# Mutating a helical minibinder against an Actinomycetota protein

The target was an unannotated protein from Actinomycetota, possibly a single domain of it: MRTGRRLAVDVGKVRIGIAICDREAILSSPLDAIARLSSASESVTSIAQLADTHGVIEVYVGDPLSLSGKETDSTNDARLFASELSKALSVPVRMIDERLTTVSASAKLRASGINAKDSKSIIDSASAVEILESALSYEKISGLAPGNLVGDSVGA

The starting binder was a 67-residue minibinder: SEEEAKKLEEILDELKVARLIIYIAIYIVYKAKGYNPYDPEVEALREIAEELRDLKEKVFREWQKLQ

Computed backbone of the complex, before any changes:
Amino acid sequence: MRTGRRLAVDVGKVRIGIAICDREAILSSPLDAIARLSSASESVTSIAQLADTHGVIEVYVGDPLSLSGKETDSTNDARLFASELSKALSVPVRMIDERLTTVSASAKLRASGINAKDSKSIIDSASAVEILESALSYEKISGLAPGNLVGDSVGA
Amino acid sequence: SEEEAKKLEEILDELKVARLIIYIAIYIVYKAKGYNPYDPEVEALREIAEELRDLKEKVFREWQKLQ
Repeated sequence: MRTGRRLAVDVGKVRIGIAICDREAILSSPLDAIARLSSASESVTSIAQLADTHGVIEVYVGDPLSLSGKETDSTNDARLFASELSKALSVPVRMIDERLTTVSASAKLRASGINAKDSKSIIDSASAVEILESALSYEKISGLAPGNLVGDSVGA
Repeated sequence: SEEEAKKLEEILDELKVARLIIYIAIYIVYKAKGYNPYDPEVEALREIAEELRDLKEKVFREWQKLQ
């Protein structure tokens, strides 16, 4: 298991969920979700600044495939976001399979009467915690970097 | 069968929701315990999350057999 913080993002239509781990990669915790802005560059810049501030070594983006593994509109959106993010960062960006971590569960929690006013940002980031935990679990078991590398993340 | 596959999809969705609830609980305890990832209560909750992940993966494999 490599030393260093990782950041994970769950790219939604309205909001982007965010999670981060400690330097020893023991525990993933949610950060406040951010609004998905009409300009992708503003959201990408915010996440890139957050990653730089925390000195993360790698960033994970959820890959929202259908349960059968087929690409959807959400898949294309998330992959485009990850591509832009990799251009803005000097550390690798990787896509993490989300079939078992879907954002739809957050919507079900919200619909069940959990008050979005008091905990909305953390609930919106809970799926990002799941993405990050999945990535860390893979690396712990395999000794390999998780998911699929997005382009060349080394500086522009 | 199609009916069996739909039941497994519902179980997968319920397990996804259960894991989200556990991660919210983990964060609440983690924060209350001074951000200590080695706190016994944090570790106990993480073990429950891992068991739910293992169960979710098994249910997914059963769903795959019906495709």

The binder began with two helices laid across the target. Helix 1 ran from target L67 and the strand carrying R99 and L100 to a helical surface formed by target A105, L109, A126, V129, E130 and E133. The binder's connecting loop lay beside target I26 and L27, and helix 2 ran back toward target L67 and S68.

All structures and binding outcomes here were computed, not measured. Each candidate was compared with the parent sequence, meaning the best design up to that point.

## K16->S

The K16->S variant was predicted to bind the target about as well as the parent sequence. In helix 1, K16 had hydrogen-bonded to the backbone of target R99 and leaned against target L100. Serine touched target T102 instead, so the lysine's contacts seemed replaceable. The mutation was not kept.

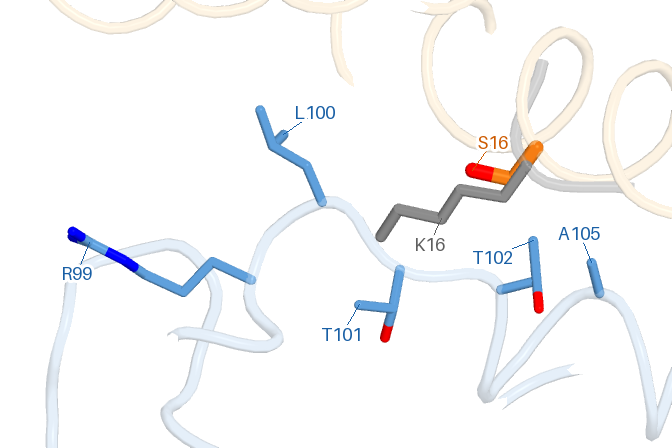
K16->S near target R99, L100 and T102, with the old side chain in gray, the new one in orange and target residues in blue. Here and below, any dashes link polar atoms that lie close in one sampled model; only those that persist from model to model count as bonds in the text.

## D13->W and V17->N

This candidate behaved as a compromised binder in the prediction and was dropped. In helix 1, D13 had grazed target K108, while V17 had rested on target A105. No reliable pose emerged for the mutant. Either the bulky tryptophan or a polar amide at a nonpolar contact could have been responsible.

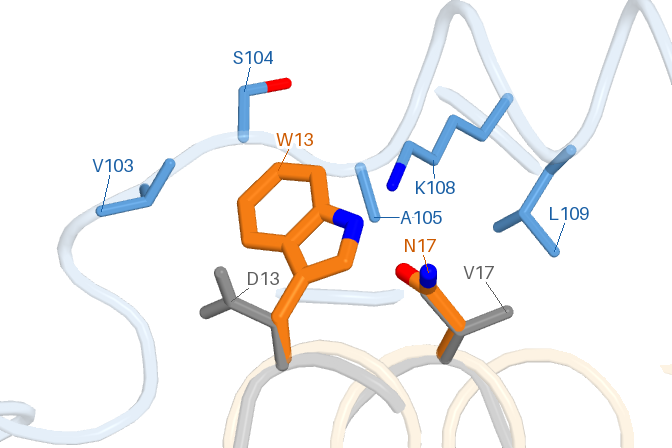
D13->W and V17->N near target A105, K108 and L109.

## V17->F

V17->F seemed not to matter for predicted binding. The phenylalanine gave up valine's contact with target A105 and reached target K108 and L109. The position apparently had room for a ring but gained nothing from it, and valine stayed.

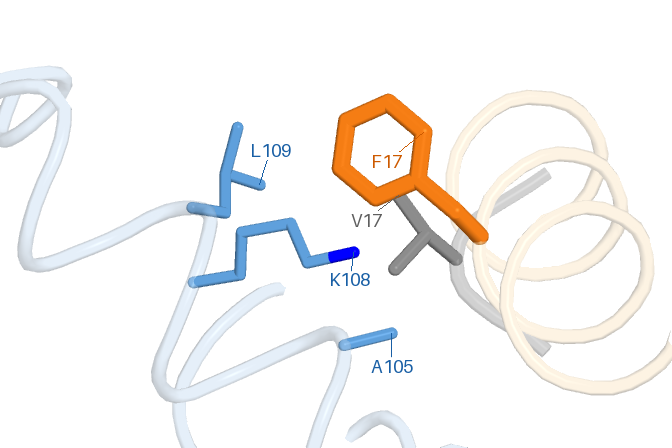
V17->F beside target A105, K108 and L109.

## L12->N and E50->H

In this model, L12->N with E50->H appeared to leave the binder worse at binding the target. L12 in helix 1 had lain against target L67, and E50 in helix 2 had sat near the like charge of target E133. The candidate could not be placed with confidence and was discarded. Losing the leucine contact may have outweighed any relief of repulsion, but the effects could not be separated.

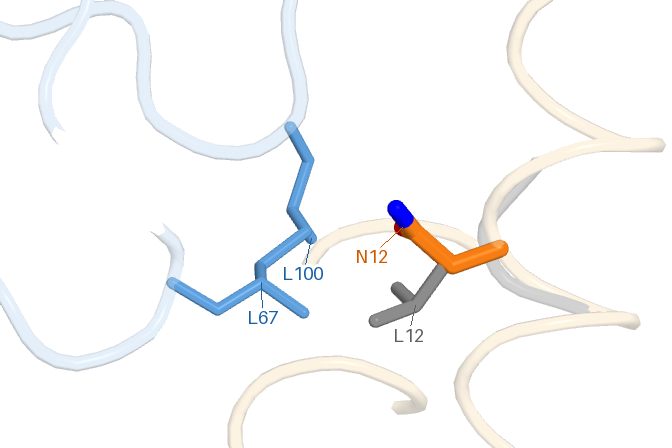
L12->N near target L67 and L100.

## K16->Y

The K16->Y variant was predicted to bind the target better and became the parent sequence. Tyrosine lost the hydrogen bond to the target R99 backbone, but kept target L100 and added target A105 and E130. Binder I21 and I24 also reached target I114 and I123, respectively, while binder K56 and F60 gave up contacts with target L100. The broad ring probably covered this partly nonpolar surface better than a slender lysine.

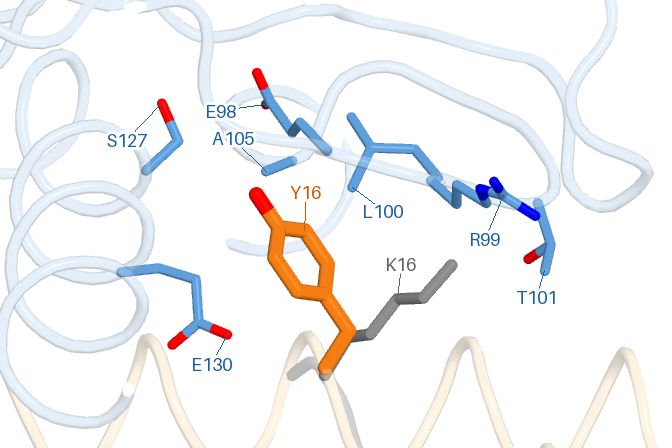
K16->Y among target R99, L100, A105 and E130.

## R19->Y

Variant R19->Y was modelled as a severely compromised binder and was rejected. R19 in helix 1 had formed a salt bridge with target E130. Tyrosine still touched that glutamate and hydrogen-bonded to it, but binder I24 lost target I123 and A126. The rigid ring may have disturbed the seating of the helix, so the lost charge was not necessarily the cause.

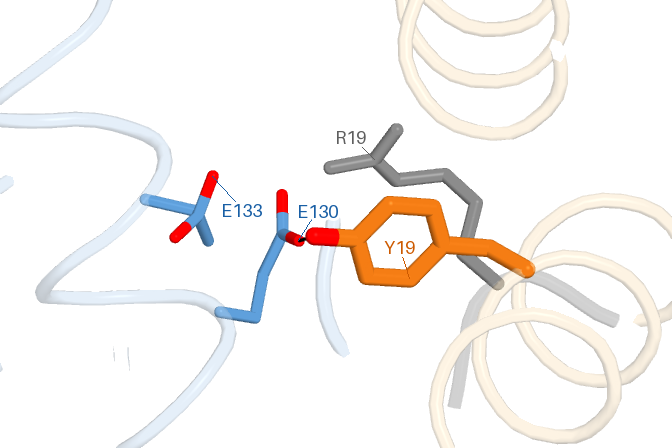
R19->Y beside target E130 and E133.

## Y16->R

Y16->R seemed to hurt predicted binding badly. Arginine restored the hydrogen bond to the target R99 backbone but gave up the ring's contacts with target L100, A105 and E130. Binder I21 also lost target I114. As with lysine, the backbone bond appeared to be a poor substitute for aromatic packing, so tyrosine stayed.

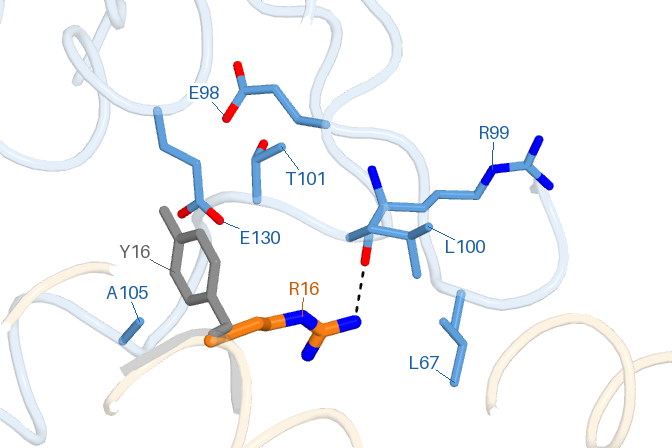
Y16->R near target R99, L100, A105 and E130.

## Y23->M

In this model, Y23->M appeared to leave the binder much worse at binding the target, and it was not adopted. Y23 in helix 1 had covered target V129, E130 and E133. Methionine held V129 and E133 but not E130, and neighboring binder I24 traded target I123 and A126 for I122. These modest shifts did not clearly explain so large a drop.

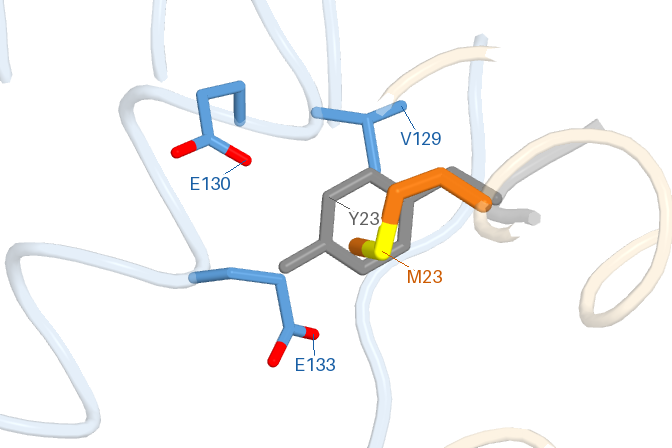
Y23->M against target V129, E130 and E133.

## Y16->F

The Y16->F variant was predicted to bind the target worse, so the parent sequence stood. Phenylalanine kept target A105 and E130 but contacted target T101 in place of L100. Since the two side chains differ only by a hydroxyl, that group presumably helped position the ring or suited its polar surroundings, although no hydrogen bond from it was seen in the parent sequence.

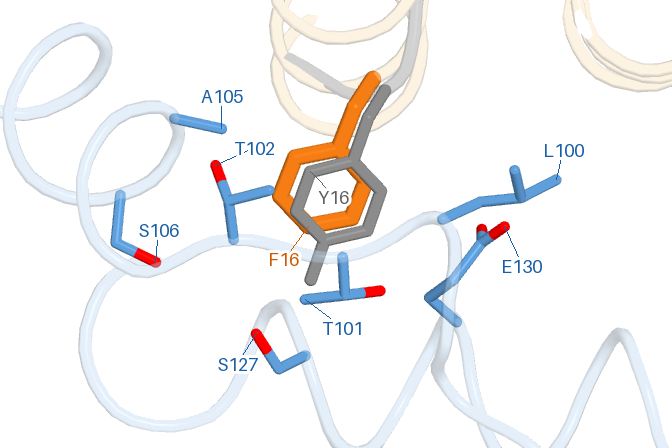
Y16->F among target L100, T101, A105 and E130.

## Y23->A

Variant Y23->A behaved in the model as a binder equivalent to the parent sequence. Alanine kept only target V129, while binder R19 settled more closely against target E130. The ring therefore seemed dispensable here, which suggested that methionine's penalty had come from an awkward fit more than from the missing tyrosine. Y23 was retained.

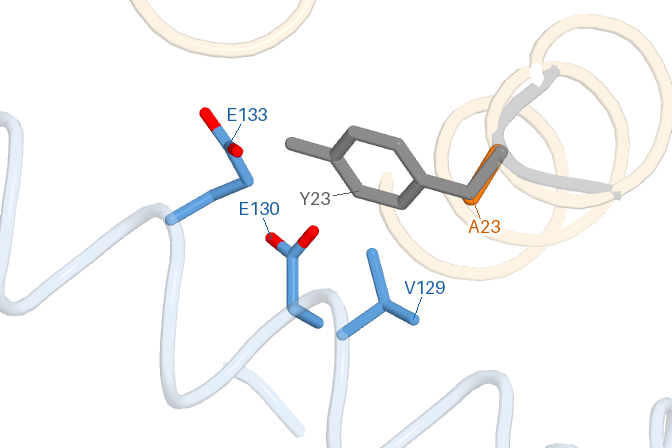
Y23->A near target V129, E130 and E133.

## Y16->D and I24->F

Y16->D with I24->F seemed to hurt predicted binding severely, and neither was kept. Y16 had covered target L100, A105 and E130, while I24, further along helix 1, had nestled against target L109, I123 and A126. No dependable pose was found. Aspartate could have been repelled by target E130, and phenylalanine could have crowded the nonpolar patch.

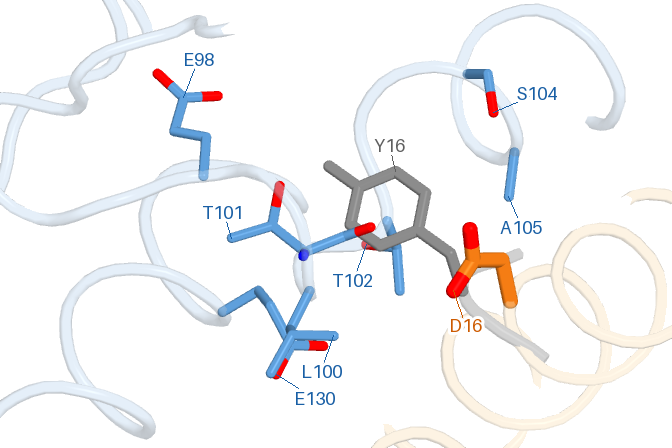
Y16->D near target L100, A105 and E130.

## P37->K

In this model, P37->K appeared to leave the binder far better at binding the target. P37, in the binder's loop, had touched target I26 and L27. Lysine preserved those contacts and formed salt bridges with target D22 and E24. It likely suited this spot because its hydrocarbon stem could cover the nonpolar residues while its charged tip reached the acids. This candidate, carrying Y16 and K37, became the parent sequence.

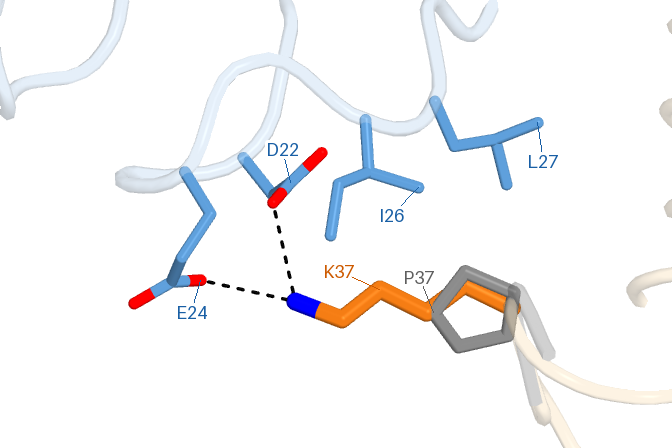
P37->K beside target D22, E24, I26 and L27.

## L20->Y

The L20->Y variant was predicted to bind the target far worse and was set aside. L20, in the middle of the helix 1 interface, had sat against target L109 and A126. Tyrosine kept both and hydrogen-bonded to the backbone of target I123, but binder L12 lost target L67 and binder D13 moved from target T101 to T102. The larger side chain may have pushed the helix out of position.

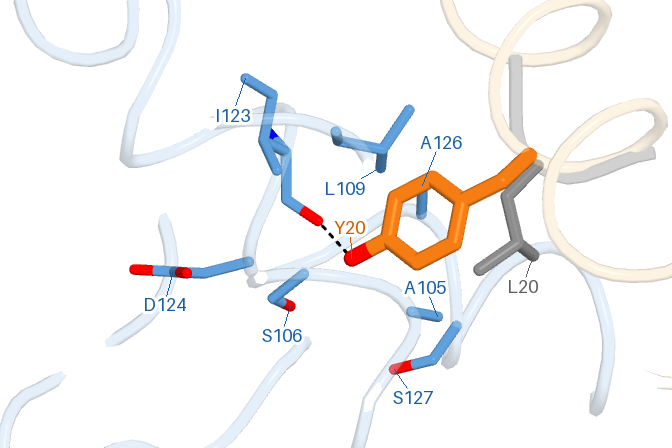
L20->Y among target L109, I123 and A126.

## L12->R

Variant L12->R behaved as a compromised binder in the prediction, so leucine stayed. Arginine still touched target L67 and also reached target R99, while binder Y16 lost target A105. Bringing a positive charge toward another arginine was plausibly less favorable than the simple leucine-to-leucine contact.

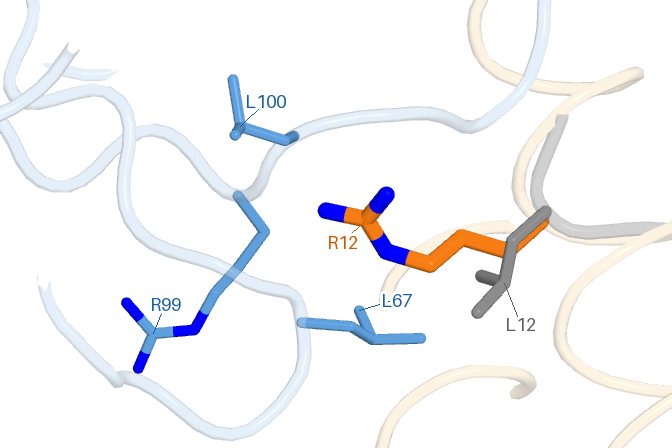
L12->R near target L67, R99 and L100.

## E9->M and W63->M

This pair seemed to hurt predicted binding greatly and was rejected. E9 in helix 1 and W63 in helix 2 had both contacted target L67, with W63 also covering target S68. M9 kept its contact, but M63 made no lasting one, and binder L12 lost L67 too. The missing tryptophan ring was the likelier cause, though neither mutation was tested alone.

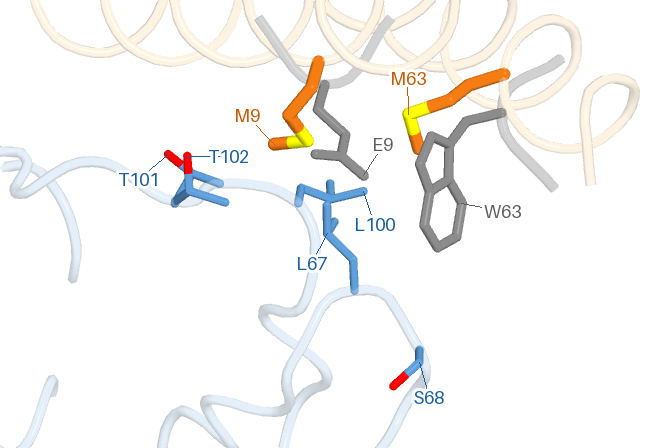
E9->M and W63->M near target L67 and S68.

## L20->I

In this model, L20->I appeared to leave the binder much worse at binding the target. Isoleucine touched target L109 and A126 just as leucine had, but binder I21 and I24 both lost target L109. Branching closer to the backbone may have upset the neighboring packing. Together with the tyrosine result, this suggested that leucine's shape mattered, and L20 remained.

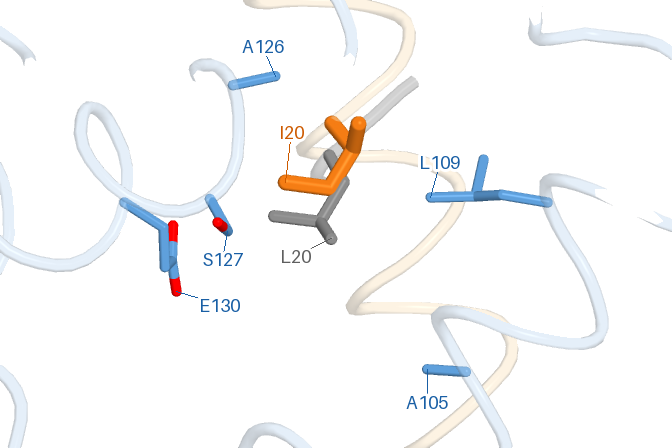
L20->I against target L109 and A126.

## R19->M and A25->I

The R19->M, A25->I variant was predicted to bind the target better, and both mutations entered the parent sequence. Methionine lay against target E130 without a salt bridge, and binder R53 in helix 2 took over that pairing. A25 in helix 1 had made no stable target contact, and isoleucine only brushed target I114. Flexible methionine may have fitted where tyrosine had not, but the gain could not be assigned to either mutation.

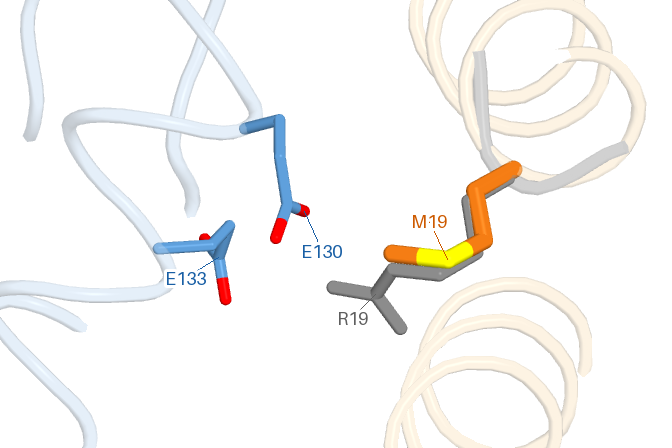
R19->M beside target E130 and E133.

## I25->L and Y30->E

This candidate was modelled as a badly compromised binder and was not carried forward. Leucine lost the faint contact between I25 and target I114. Late in helix 1, glutamate still touched target L27 as Y30 had, but binder Y27 lost target S29. A carboxylate would cover a leucine poorly and could be repelled by the acidic target loop, though I25->L may also have contributed.

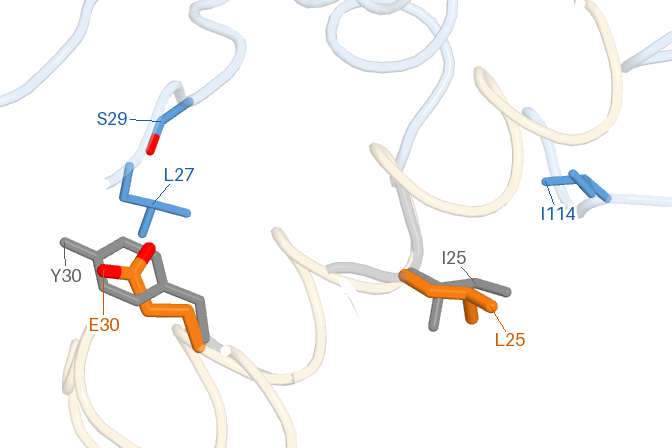
I25->L and Y30->E near target L27, S29 and I114.

## I26->F

Binder I26->F seemed to hurt predicted binding severely and was dropped. This helix 1 isoleucine had only skimmed target L27, yet the mutant gave no trustworthy pose. So light a contact did not explain the result, and the ring may instead have disrupted packing within the binder.

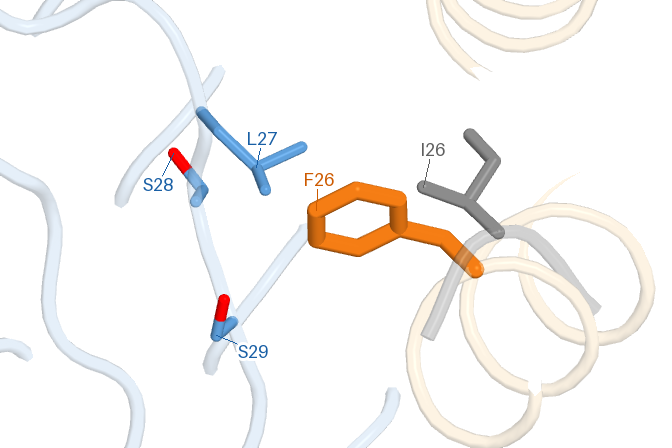
Binder I26->F, laid onto the parent sequence's pose, near target L27, S28 and S29.

## The final design and what the target wants

The best design carried K16->Y, R19->M, A25->I and P37->K. It had a confidently modelled interface and was predicted to bind far better than the starting binder.

Its sequence was: SEEEAKKLEEILDELYVAMLIIYIIIYIVYKAKGYNKYDPEVEALREIAEELRDLKEKVFREWQKLQ

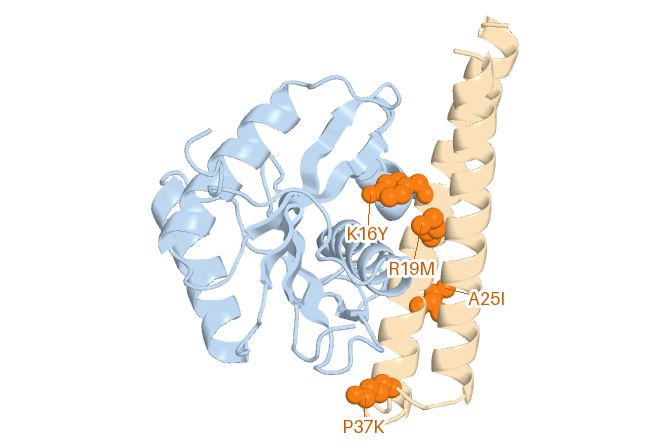
The final complex, with the target in pale blue, the binder in pale orange and side chains that differ from the start as orange spheres.

The predictions favored tyrosine at binder position 16, spanning target L100, A105 and E130, and leucine specifically at position 20, against target A126. Binder I21 and I24 extended this nonpolar face toward target L109, I114 and I122. At one end of the site, the model favored lysine at position 37 to pair with target D22 and E24, while binder Y30 covered target L27. At the other end, it favored keeping binder L12 and probably W63 against target L67.

Target E130 could take its salt bridge from binder R53, with methionine at position 19 accepted alongside isoleucine at 25. Binder position 17 tolerated valine or phenylalanine, and position 23 tolerated tyrosine or alanine.

The predictions argued against arginine at binder positions 12 and 16, tyrosine at 19 or 20, isoleucine at 20, methionine at 23 and phenylalanine at 26. Overall, they favored a closely fitted nonpolar face with positive charges placed beside the target's acids, and a new hydrogen bond did not make up for disturbed packing.